Fitting a nanobody to a LexA family protein

An isoleucine on a beta strand sat at the center of this site, offering a binder both a greasy side chain to cover and a backbone to pair with. It belonged to the target, a LexA family protein from Erysipelotrichales.

Target sequence: MPTSYKEYFANYAKGDSMIGAGINDGDLLVFEKTNVLDNGSIGAFCVDNEEAVCKRIRKSEQGLIMLLPANEKYDPIIVDVENTCFRIVGKLALVISKR

Starting nanobody: QVQLQESGGGLVMTGGSLRLSCAVSGRSLSDYAIAWFRQAPGKEREFVSGMTGRVGVTYSADSVKDRFTISRDKTKNTVYLQMNSLKPEDTAVYYCAAARVFYAGSGNYDRKYKYWGQGTQVTVSS

Predicted complex (target, then binder):
């Protein structure tokens, strides 16, 4: 039976931009390494070579990507497809909360 | 290097219109998200309107979305902000800014824009 090998990485959530998706500051987030995400998934993204951020991805047929917070206090990041200052680095697999 | 130059500011009566221009030089405006910010005296800089580089999709702050329209002319490498139905509350210095990614909204996103124009004053009198 053929198998695929999946790699994972973990990071701690910083801030409150994803509280509407059940992710709180300090939660341990486990991501599957991937550069492909389905529309509506939560993932990890590198923007402008800065530390990766956790957002929900929304794709349009016109070649736009929106990185959406799950908190009304924050606004989206909007990216043209194939922008070299943006990359998908992971798909959220597990959230581990304290308490 | 990207350079930005605003023009078109001035004094206008309440209810009037102005069109601001942001001339982009050094690089094609299609490679950048271009956004307008404004800052009134004693207030924090706030996002007004912006657009993506390649596709040209726009996003405007709720306070202006029914009165202000962002557009561009690729042949002149210039972005415009058409401001209609102006109110005294719109009085501010208006800046255009450029980033490789469109950070749409205020939320400290002004810090994400690496290239800025010098600003143009808009004054709306009653």
């Amino acid at each position: 039976m053929p198998t695929s090998y999946k790699e994972y990485f973990a990071n701690y959530a910083k801030g409150d931009s994803m509280i509407g998706a059940g992710i709180n500051d300090g939660d341990l987030l486990v991501f599957e390494k991937t550069n492909v995400l389905d529309n509506g998934s939560i993932g990890a993204f590198c923007v402008d070579n800065e530390e990766a951020v956790c957002k929900r991805i929304r794709k349009s047929e016109q070649g736009l990507i929106m990185l959406l917070p799950a908190n009304e206090k924050y606004d989206p990041i909007i990216v043209d497809v194939e922008n070299t200052c943006f990359r998908i680095v992971g798909k959220l697999a597990l959230v581990i909360s304290k308490r | 290097q990207v350079q930005l130059q605003e023009s078109g500011g001035g004094l206008v009566m309440t209810g009037g219109s102005l069109r601001l221009s942001c001339a982009v030089s050094g690089r094609s405006l299609s490679d950048y998200a271009i956004a307008w910010f404004r800052q009134a005296p004693g207030k924090e800089r706030e996002f007004v309107s912006g657009m993506t580089g390649r596709v040209g999709v726009t996003y405007s702050a709720d306070s202006v979305k029914d009165r202000f329209t962002i557009s561009r002319d690729k042949t002149k490498n210039t972005v415009y902000l058409q401001m209609n139905s102006l109110k005294p509350e719109d009085t501010a210095v208006y800046y255009c800014a450029a980033a490789r990614v469109f950070y749409a909204g205020s939320g400290n996103y002004d810090r994400k824009y690496k290239y800025w124009g010098q600003g143009t004053q808009v004054t709306v009198s009653s």

Every structure and effect on binding here was computed, not measured. Numbering runs sequentially along each chain, without an antibody scheme.

That isoleucine was Ile78. The nanobody's CDR3 loop ran alongside it, with binder Phe102 and Ala104 pairing backbone to backbone with target Ile78 and Pro76, while CDR2 covered target Leu64 and Asp80. Each variant was built from the best design so far and compared with it.

The first mutation, T58S, took a methyl group from a CDR2 threonine that had no lasting contact with the target. It was predicted to be binding-neutral and was not kept. The serine also stayed out of the interface, which may explain the indifference, although neighboring binder Tyr59 now rested on target Pro76.

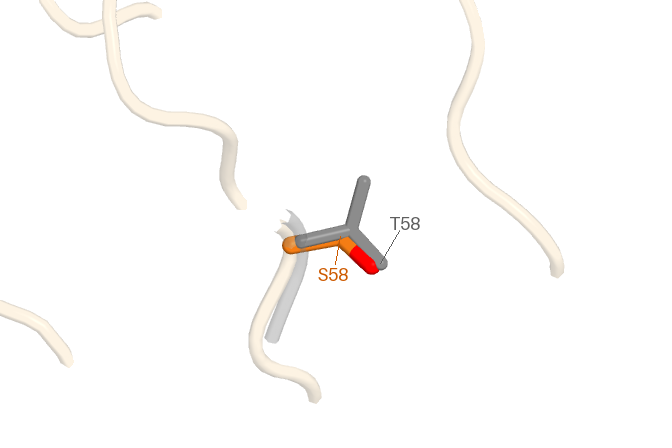
T58S, with the old side chain gray and the new one orange; target residues, blue in close-ups, were too distant to be drawn here. The close-ups each come from a single predicted structure, whose polar contacts are dashed; the discussion ignores those that don't recur across predictions.

G107F put a large ring on a CDR3 glycine that made no regular target contact. The computed verdict was greatly reduced binding, and it was discarded. The variant could not be placed reliably on the target. The ring may have lacked room, or the loop may have needed a backbone shape that glycine adopts easily.

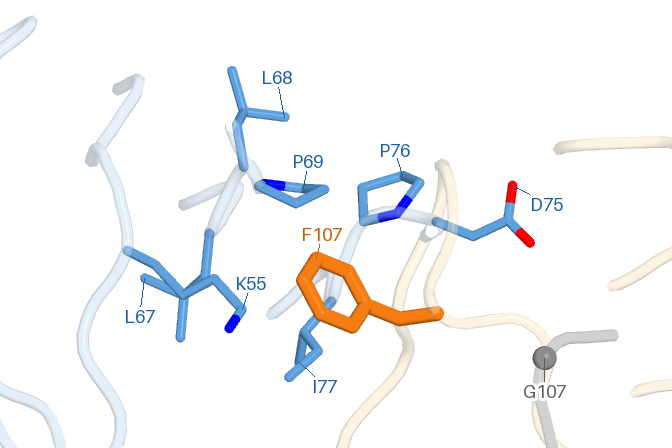
G107F laid onto the earlier design's pose, near target Lys55, Pro69, Asp75 and Ile77.

V101A shortened a CDR3 valine that lay against target Val47 and Val79. Relative to the starting design, it was predicted to bind better, and it was carried forward. The alanine only grazed that hydrophobic patch, but contacts shifted elsewhere. Binder Ser30 gained a backbone hydrogen bond to target Asn83, while binder Arg54 reached the backbone of target Gln62 and traded its backbone bond to target Asp80 for a salt bridge. Binder Thr52 let go of target Ile78 and Asp80. Less bulk in the middle may have let the surrounding loops settle more favorably.

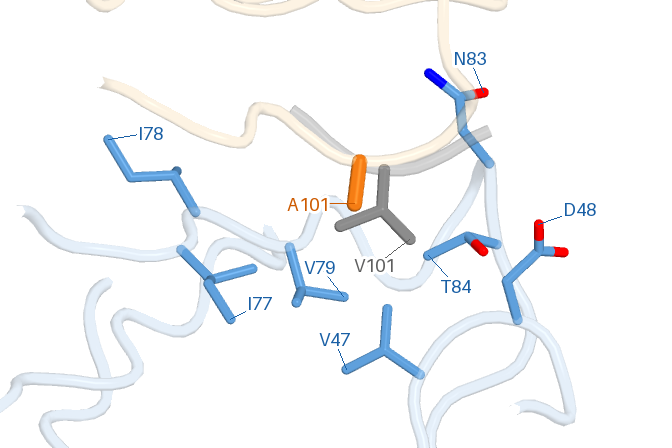
V101A among target Val47, Ile77, Ile78, Val79 and Thr84.

G105Q added a long polar side chain to a CDR3 glycine that brushed target Asp75. It left the modelled hold on the target much looser and was dropped. The glutamine made no closer contact. Binder Ala104 lost its backbone pairing and packing with target Pro76, and binder Tyr109 lost its hydrogen bond to target Asp75. New CDR2 contacts with target Asp80 apparently could not make up for a disturbed CDR3.

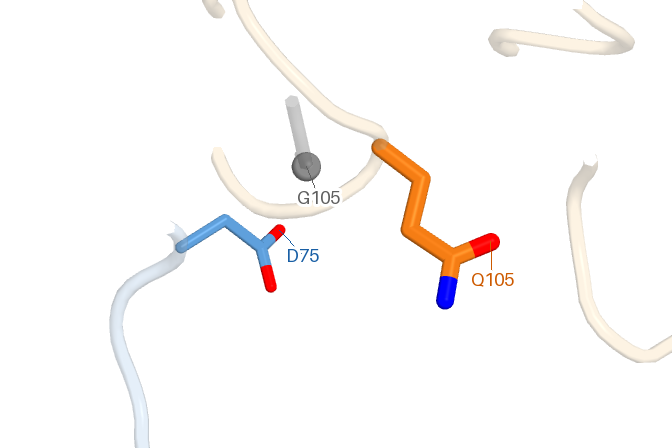
G105Q beside target Asp75.

R100K swapped positive side chains in CDR3, where the arginine skimmed target Asp48, Asn83 and Thr84. The change was neutral for predicted binding, so arginine stayed. Lysine leaned on target Asp48 and hydrogen-bonded to the backbone of Asn83, suggesting that either flexible cation served about equally.

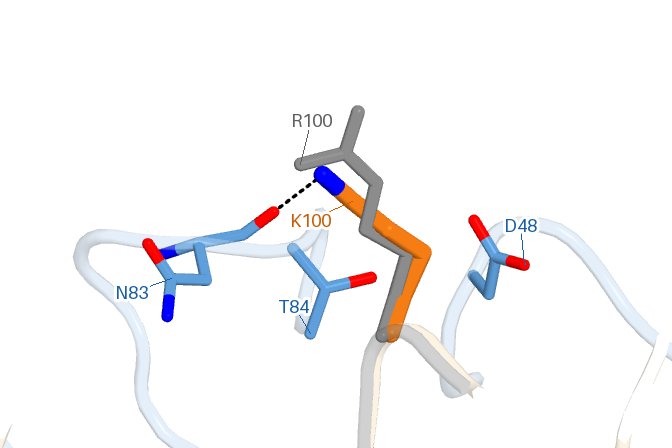
R100K with target Asp48, Asn83 and Thr84.

V55A trimmed a CDR2 valine nestled against target Gln62 and Leu64. The variant was expected to bind far worse and was set aside. No dependable bound arrangement emerged. Valine's branched side chain probably covered target Leu64 in a way that alanine's methyl group could not.

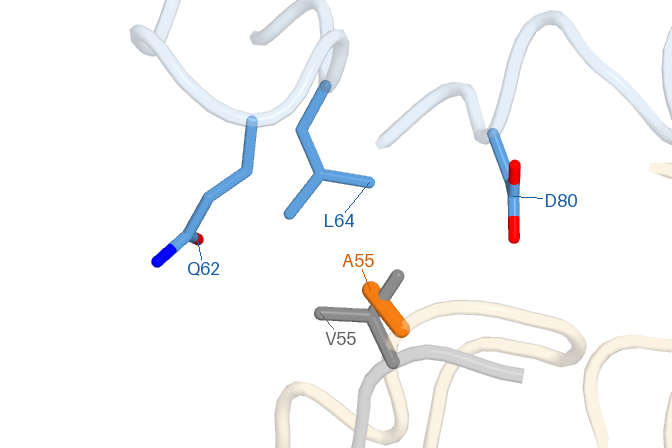
V55A with target Gln62, Leu64 and Asp80.

Y109I replaced the CDR3 tyrosine that hydrogen-bonded to the backbone of target Asp75. It was a large loss for predicted binding, and tyrosine remained. Isoleucine made no persistent target contact, plausibly because it is shorter and has no hydroxyl to offer.

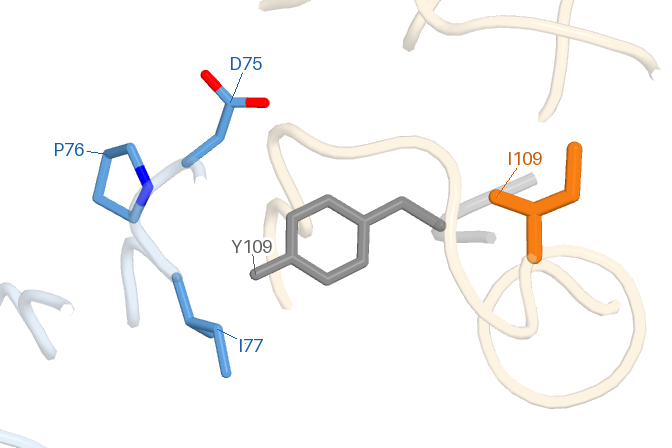
Y109I near target Asp75, Pro76 and Ile77.

D31E lengthened an acidic CDR1 residue that lightly touched target Asn83. The modelled verdict was essentially unchanged binding, and the mutation was not retained. Glutamate kept the same charge and the same glancing contact, so its extra reach seemed to buy nothing.

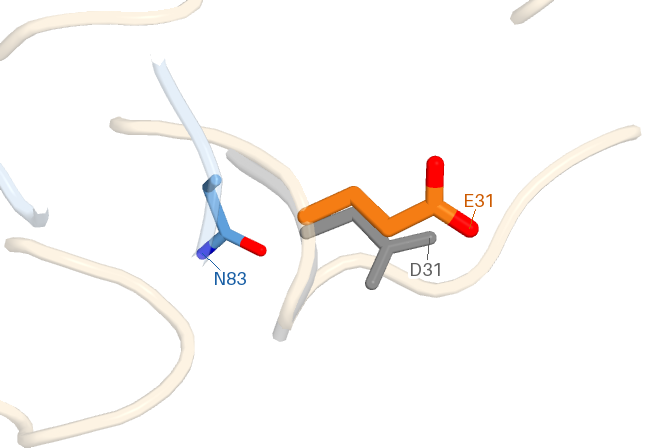
D31E beside target Asn83.

Y59L altered a CDR2 tyrosine that by then hydrogen-bonded to target Asp75 and lay against both Asp75 and Pro76. Relative to the best design so far, it was predicted to bind better, and it joined V101A. Leucine kept only the packing on target Pro76, and binder Ala104 stopped packing on that proline. A compact nonpolar side chain may have suited the proline ring, but the contacts alone did not explain the gain.

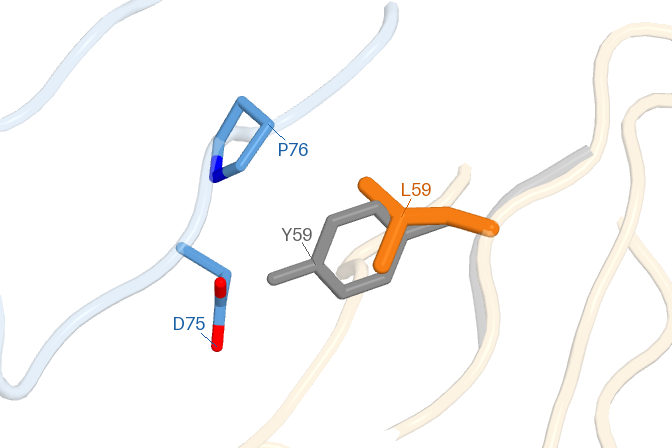
Y59L with target Asp75 and Pro76.

The next variant combined D31S, T58S, R100Y and Y103W. Beforehand, binder Asp31 grazed target Asn83, and binder Thr58 was out of contact. In CDR3, Arg100 rested on target Asp48 with a backbone hydrogen bond to target Thr84, and binder Tyr103 lay on target Ile77. Together the mutations left the predicted hold tighter, and all four were carried forward.

Binder Tyr100 kept the arginine's contacts and added packing on target Thr84, while binder Trp103 spanned target Val47 and Ile77. The serines' contacts were unchanged, and binder Tyr109 lost its hydrogen bond to target Asp75. Broad rings may have covered this surface better, but this variant alone could not assign the credit.

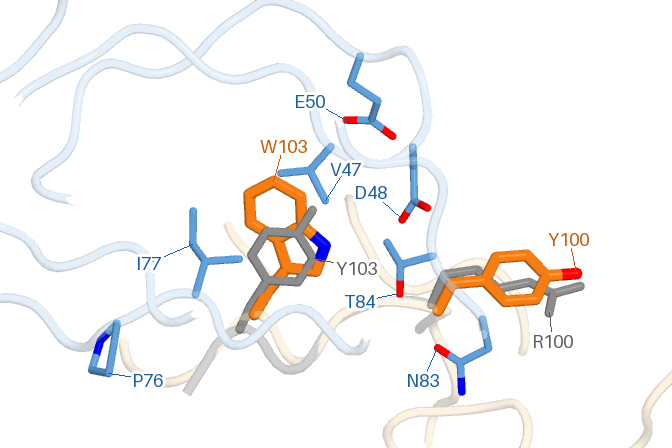
R100Y and Y103W with target Val47, Asp48, Ile77 and Thr84.

S106N enlarged a CDR3 serine in faint contact with target Lys73 and Asp75. The change was neutral for computed binding and was left behind. Asparagine found no regular partner, suggesting that those faint contacts mattered little.

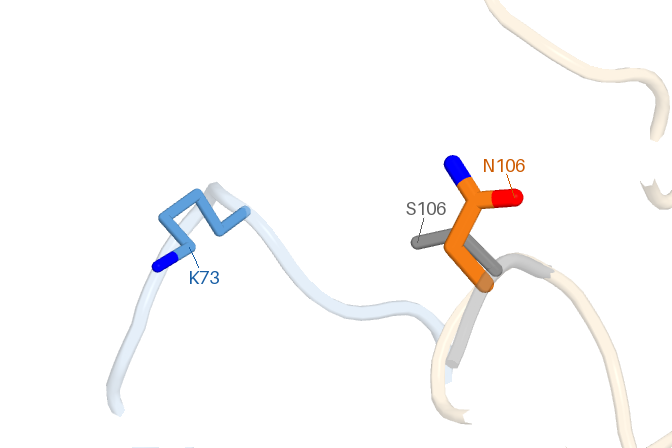
S106N near target Lys73.

S31D restored the original aspartate in CDR1, where serine just reached target Asn83. This variant was predicted to bind worse, so serine stayed. Because it reversed a single mutation, it showed that Ser31 contributed to the combined design. Aspartate touched target Asn83 just as lightly, so the contacts gave no reason, though a negative charge may have been unwelcome near this acidic stretch of the target.

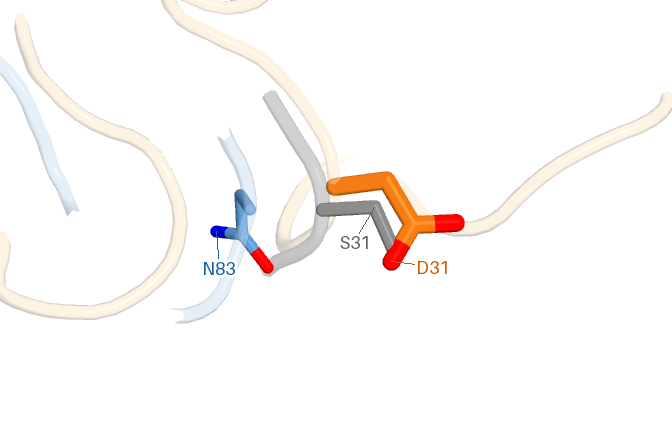
S31D beside target Asn83.

R54H replaced the CDR2 arginine that formed salt bridges with target Asp80 and Glu82, lay along Glu82 and hydrogen-bonded to the backbone of Gln62. It was a large loss for modelled binding and was rejected. Histidine still touched both acids, and the backbone at binder positions 54 and 55 bonded to target Asp80, but the salt bridges and the Gln62 bond were gone. Short and mostly uncharged, histidine was probably a poor substitute for a long cation.

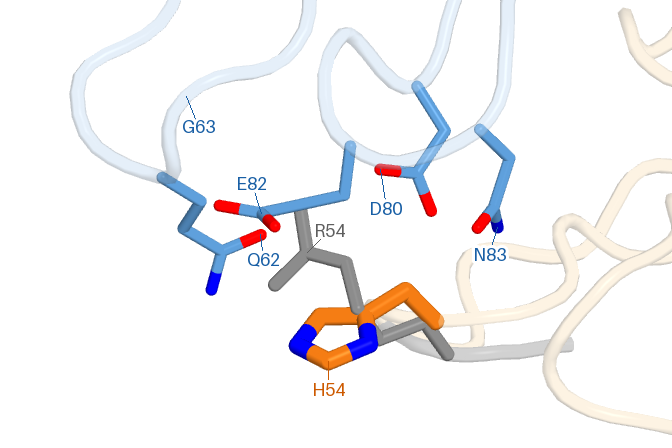
R54H with target Gln62, Asp80 and Glu82.

F102Y added a hydroxyl to the CDR3 phenylalanine that covered target Ile78 and paired with its backbone. The predicted verdict was sharply reduced binding, and phenylalanine was kept. The variant's position on the target was uncertain. Perhaps the hydroxyl had neither room nor a polar partner there.

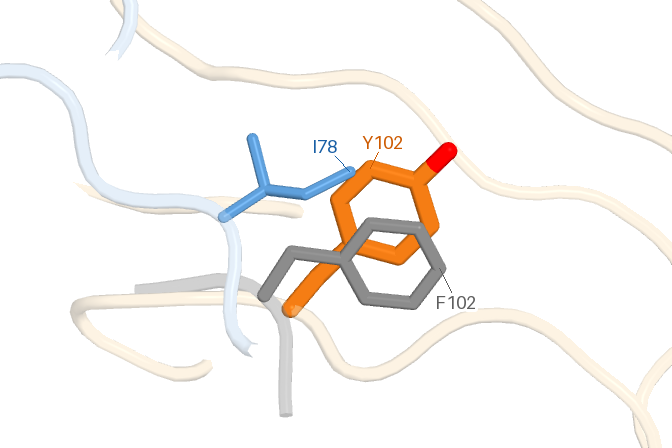
F102Y beside target Ile78.

S30K, V55A, Y100F and S106W came together. Binder Ser30 had made a backbone hydrogen bond to target Asn83, and binder Val55 had rested on target Gln62 and Leu64. Binder Tyr100 had engaged target Asp48 and Thr84, while binder Ser106 skirted target Lys73 and Asp75. Relative to the best design so far, the variant was expected to bind far worse, and none of it was kept. It yielded no trustworthy complex. V55A was a suspect, having been harmful alone, but the others may have contributed.

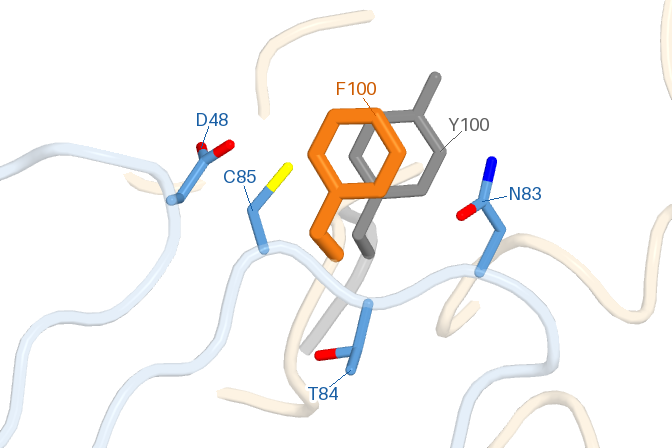
Y100F with target Asp48, Asn83, Thr84 and Cys85.

Another variant combined S31N, T52I, Y100M and F102N. Binder Ser31 had brushed target Asn83, binder Tyr100 had covered target Asp48 and Thr84, and binder Thr52 and Phe102 had both pressed on target Ile78. The set left the computed hold much looser and was dropped. No clear binding mode remained. Putting polar asparagine against target Ile78 was a plausible cause, though its effect could not be separated from the rest.

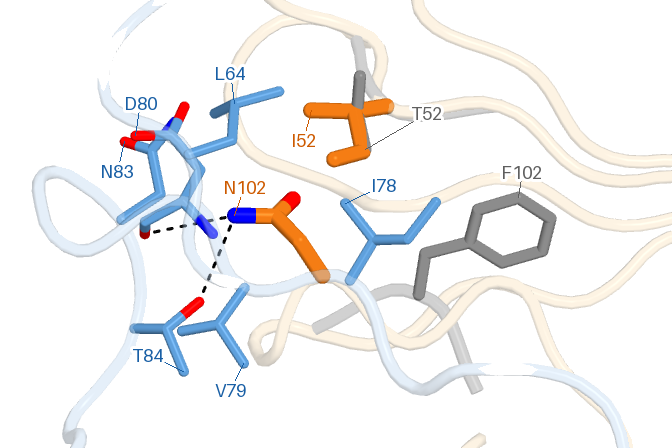
F102N and T52I with target Leu64, Ile78, Val79 and Asp80.

F102L exchanged the binder's ring over target Ile78 for a branched aliphatic side chain. The change hurt predicted binding and was not adopted. Leucine preserved both the backbone pairing and the packing, and it cost less than tyrosine had. The position seemed to favor a nonpolar side chain, with phenylalanine's size and flat shape fitting best.

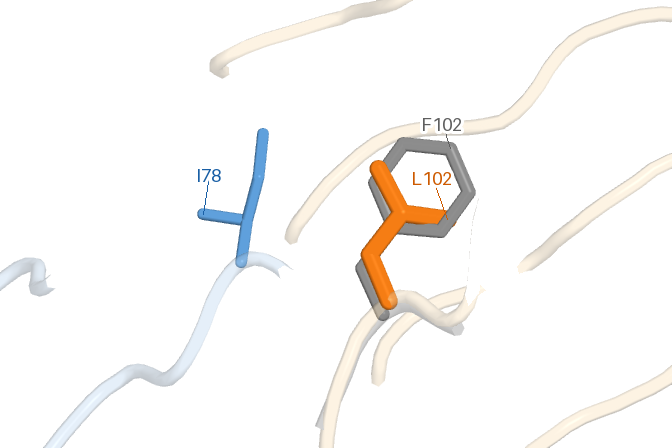
F102L beside target Ile78.

S31G removed the side chain of the CDR1 serine at the edge of target Asn83. The variant was predicted to bind worse, and serine again stayed. Glycine made the same slight contact, leaving the result unexplained by contacts. Avoiding negative charge could not be serine's whole advantage, and glycine may have made the loop too flexible.

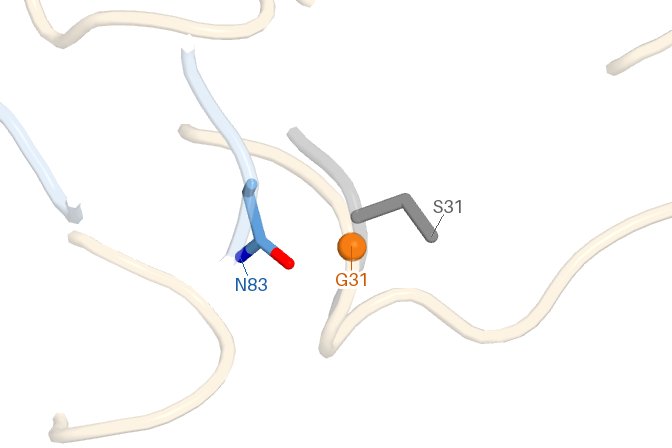
S31G beside target Asn83.

The best design overall carried D31S, T58S, Y59L, R100Y, V101A and Y103W. It was predicted to bind far better than the starting nanobody, with a confidently modelled interface.

Final sequence: QVQLQESGGGLVMTGGSLRLSCAVSGRSLSSYAIAWFRQAPGKEREFVSGMTGRVGVSLSADSVKDRFTISRDKTKNTVYLQMNSLKPEDTAVYYCAAAYAFWAGSGNYDRKYKYWGQGTQVTVSS

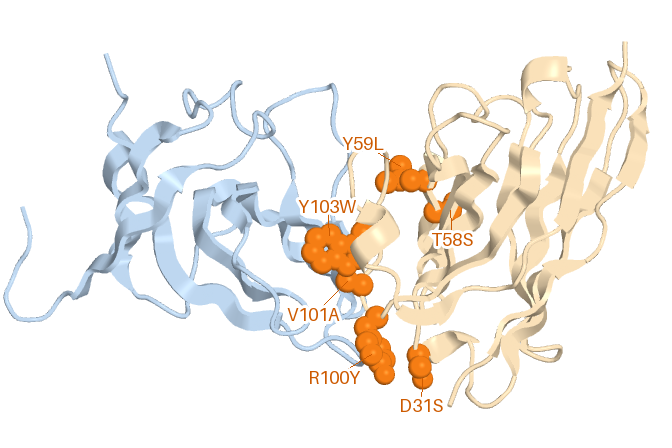
The final complex, with the target pale blue, the binder pale orange and the side chains that differ from the start as orange spheres.

The predictions favored a binder whose CDR3 paired its backbone with target Ile78 and Pro76, with phenylalanine at binder position 102 and a small alanine at 101. On either side, binder Tyr100 covered target Asp48 and Thr84, and binder Trp103 covered target Val47 and Ile77, though neither ring's benefit was isolated. In CDR2, they favored a long, positive Arg54 for target Asp80 and Glu82, a branched Val55 for target Leu64, and a nonpolar Leu59 for target Pro76. Serine did best at binder position 31. Binder Lys112 and Lys114 formed salt bridges with target Glu50 but were never varied.

The changes to avoid in the binder, by these predictions, were adding bulk at Gly105 or Gly107, shrinking Val55, giving up the charge and reach of Arg54, trading Tyr109 for isoleucine, and replacing Phe102, even with something as similar as tyrosine.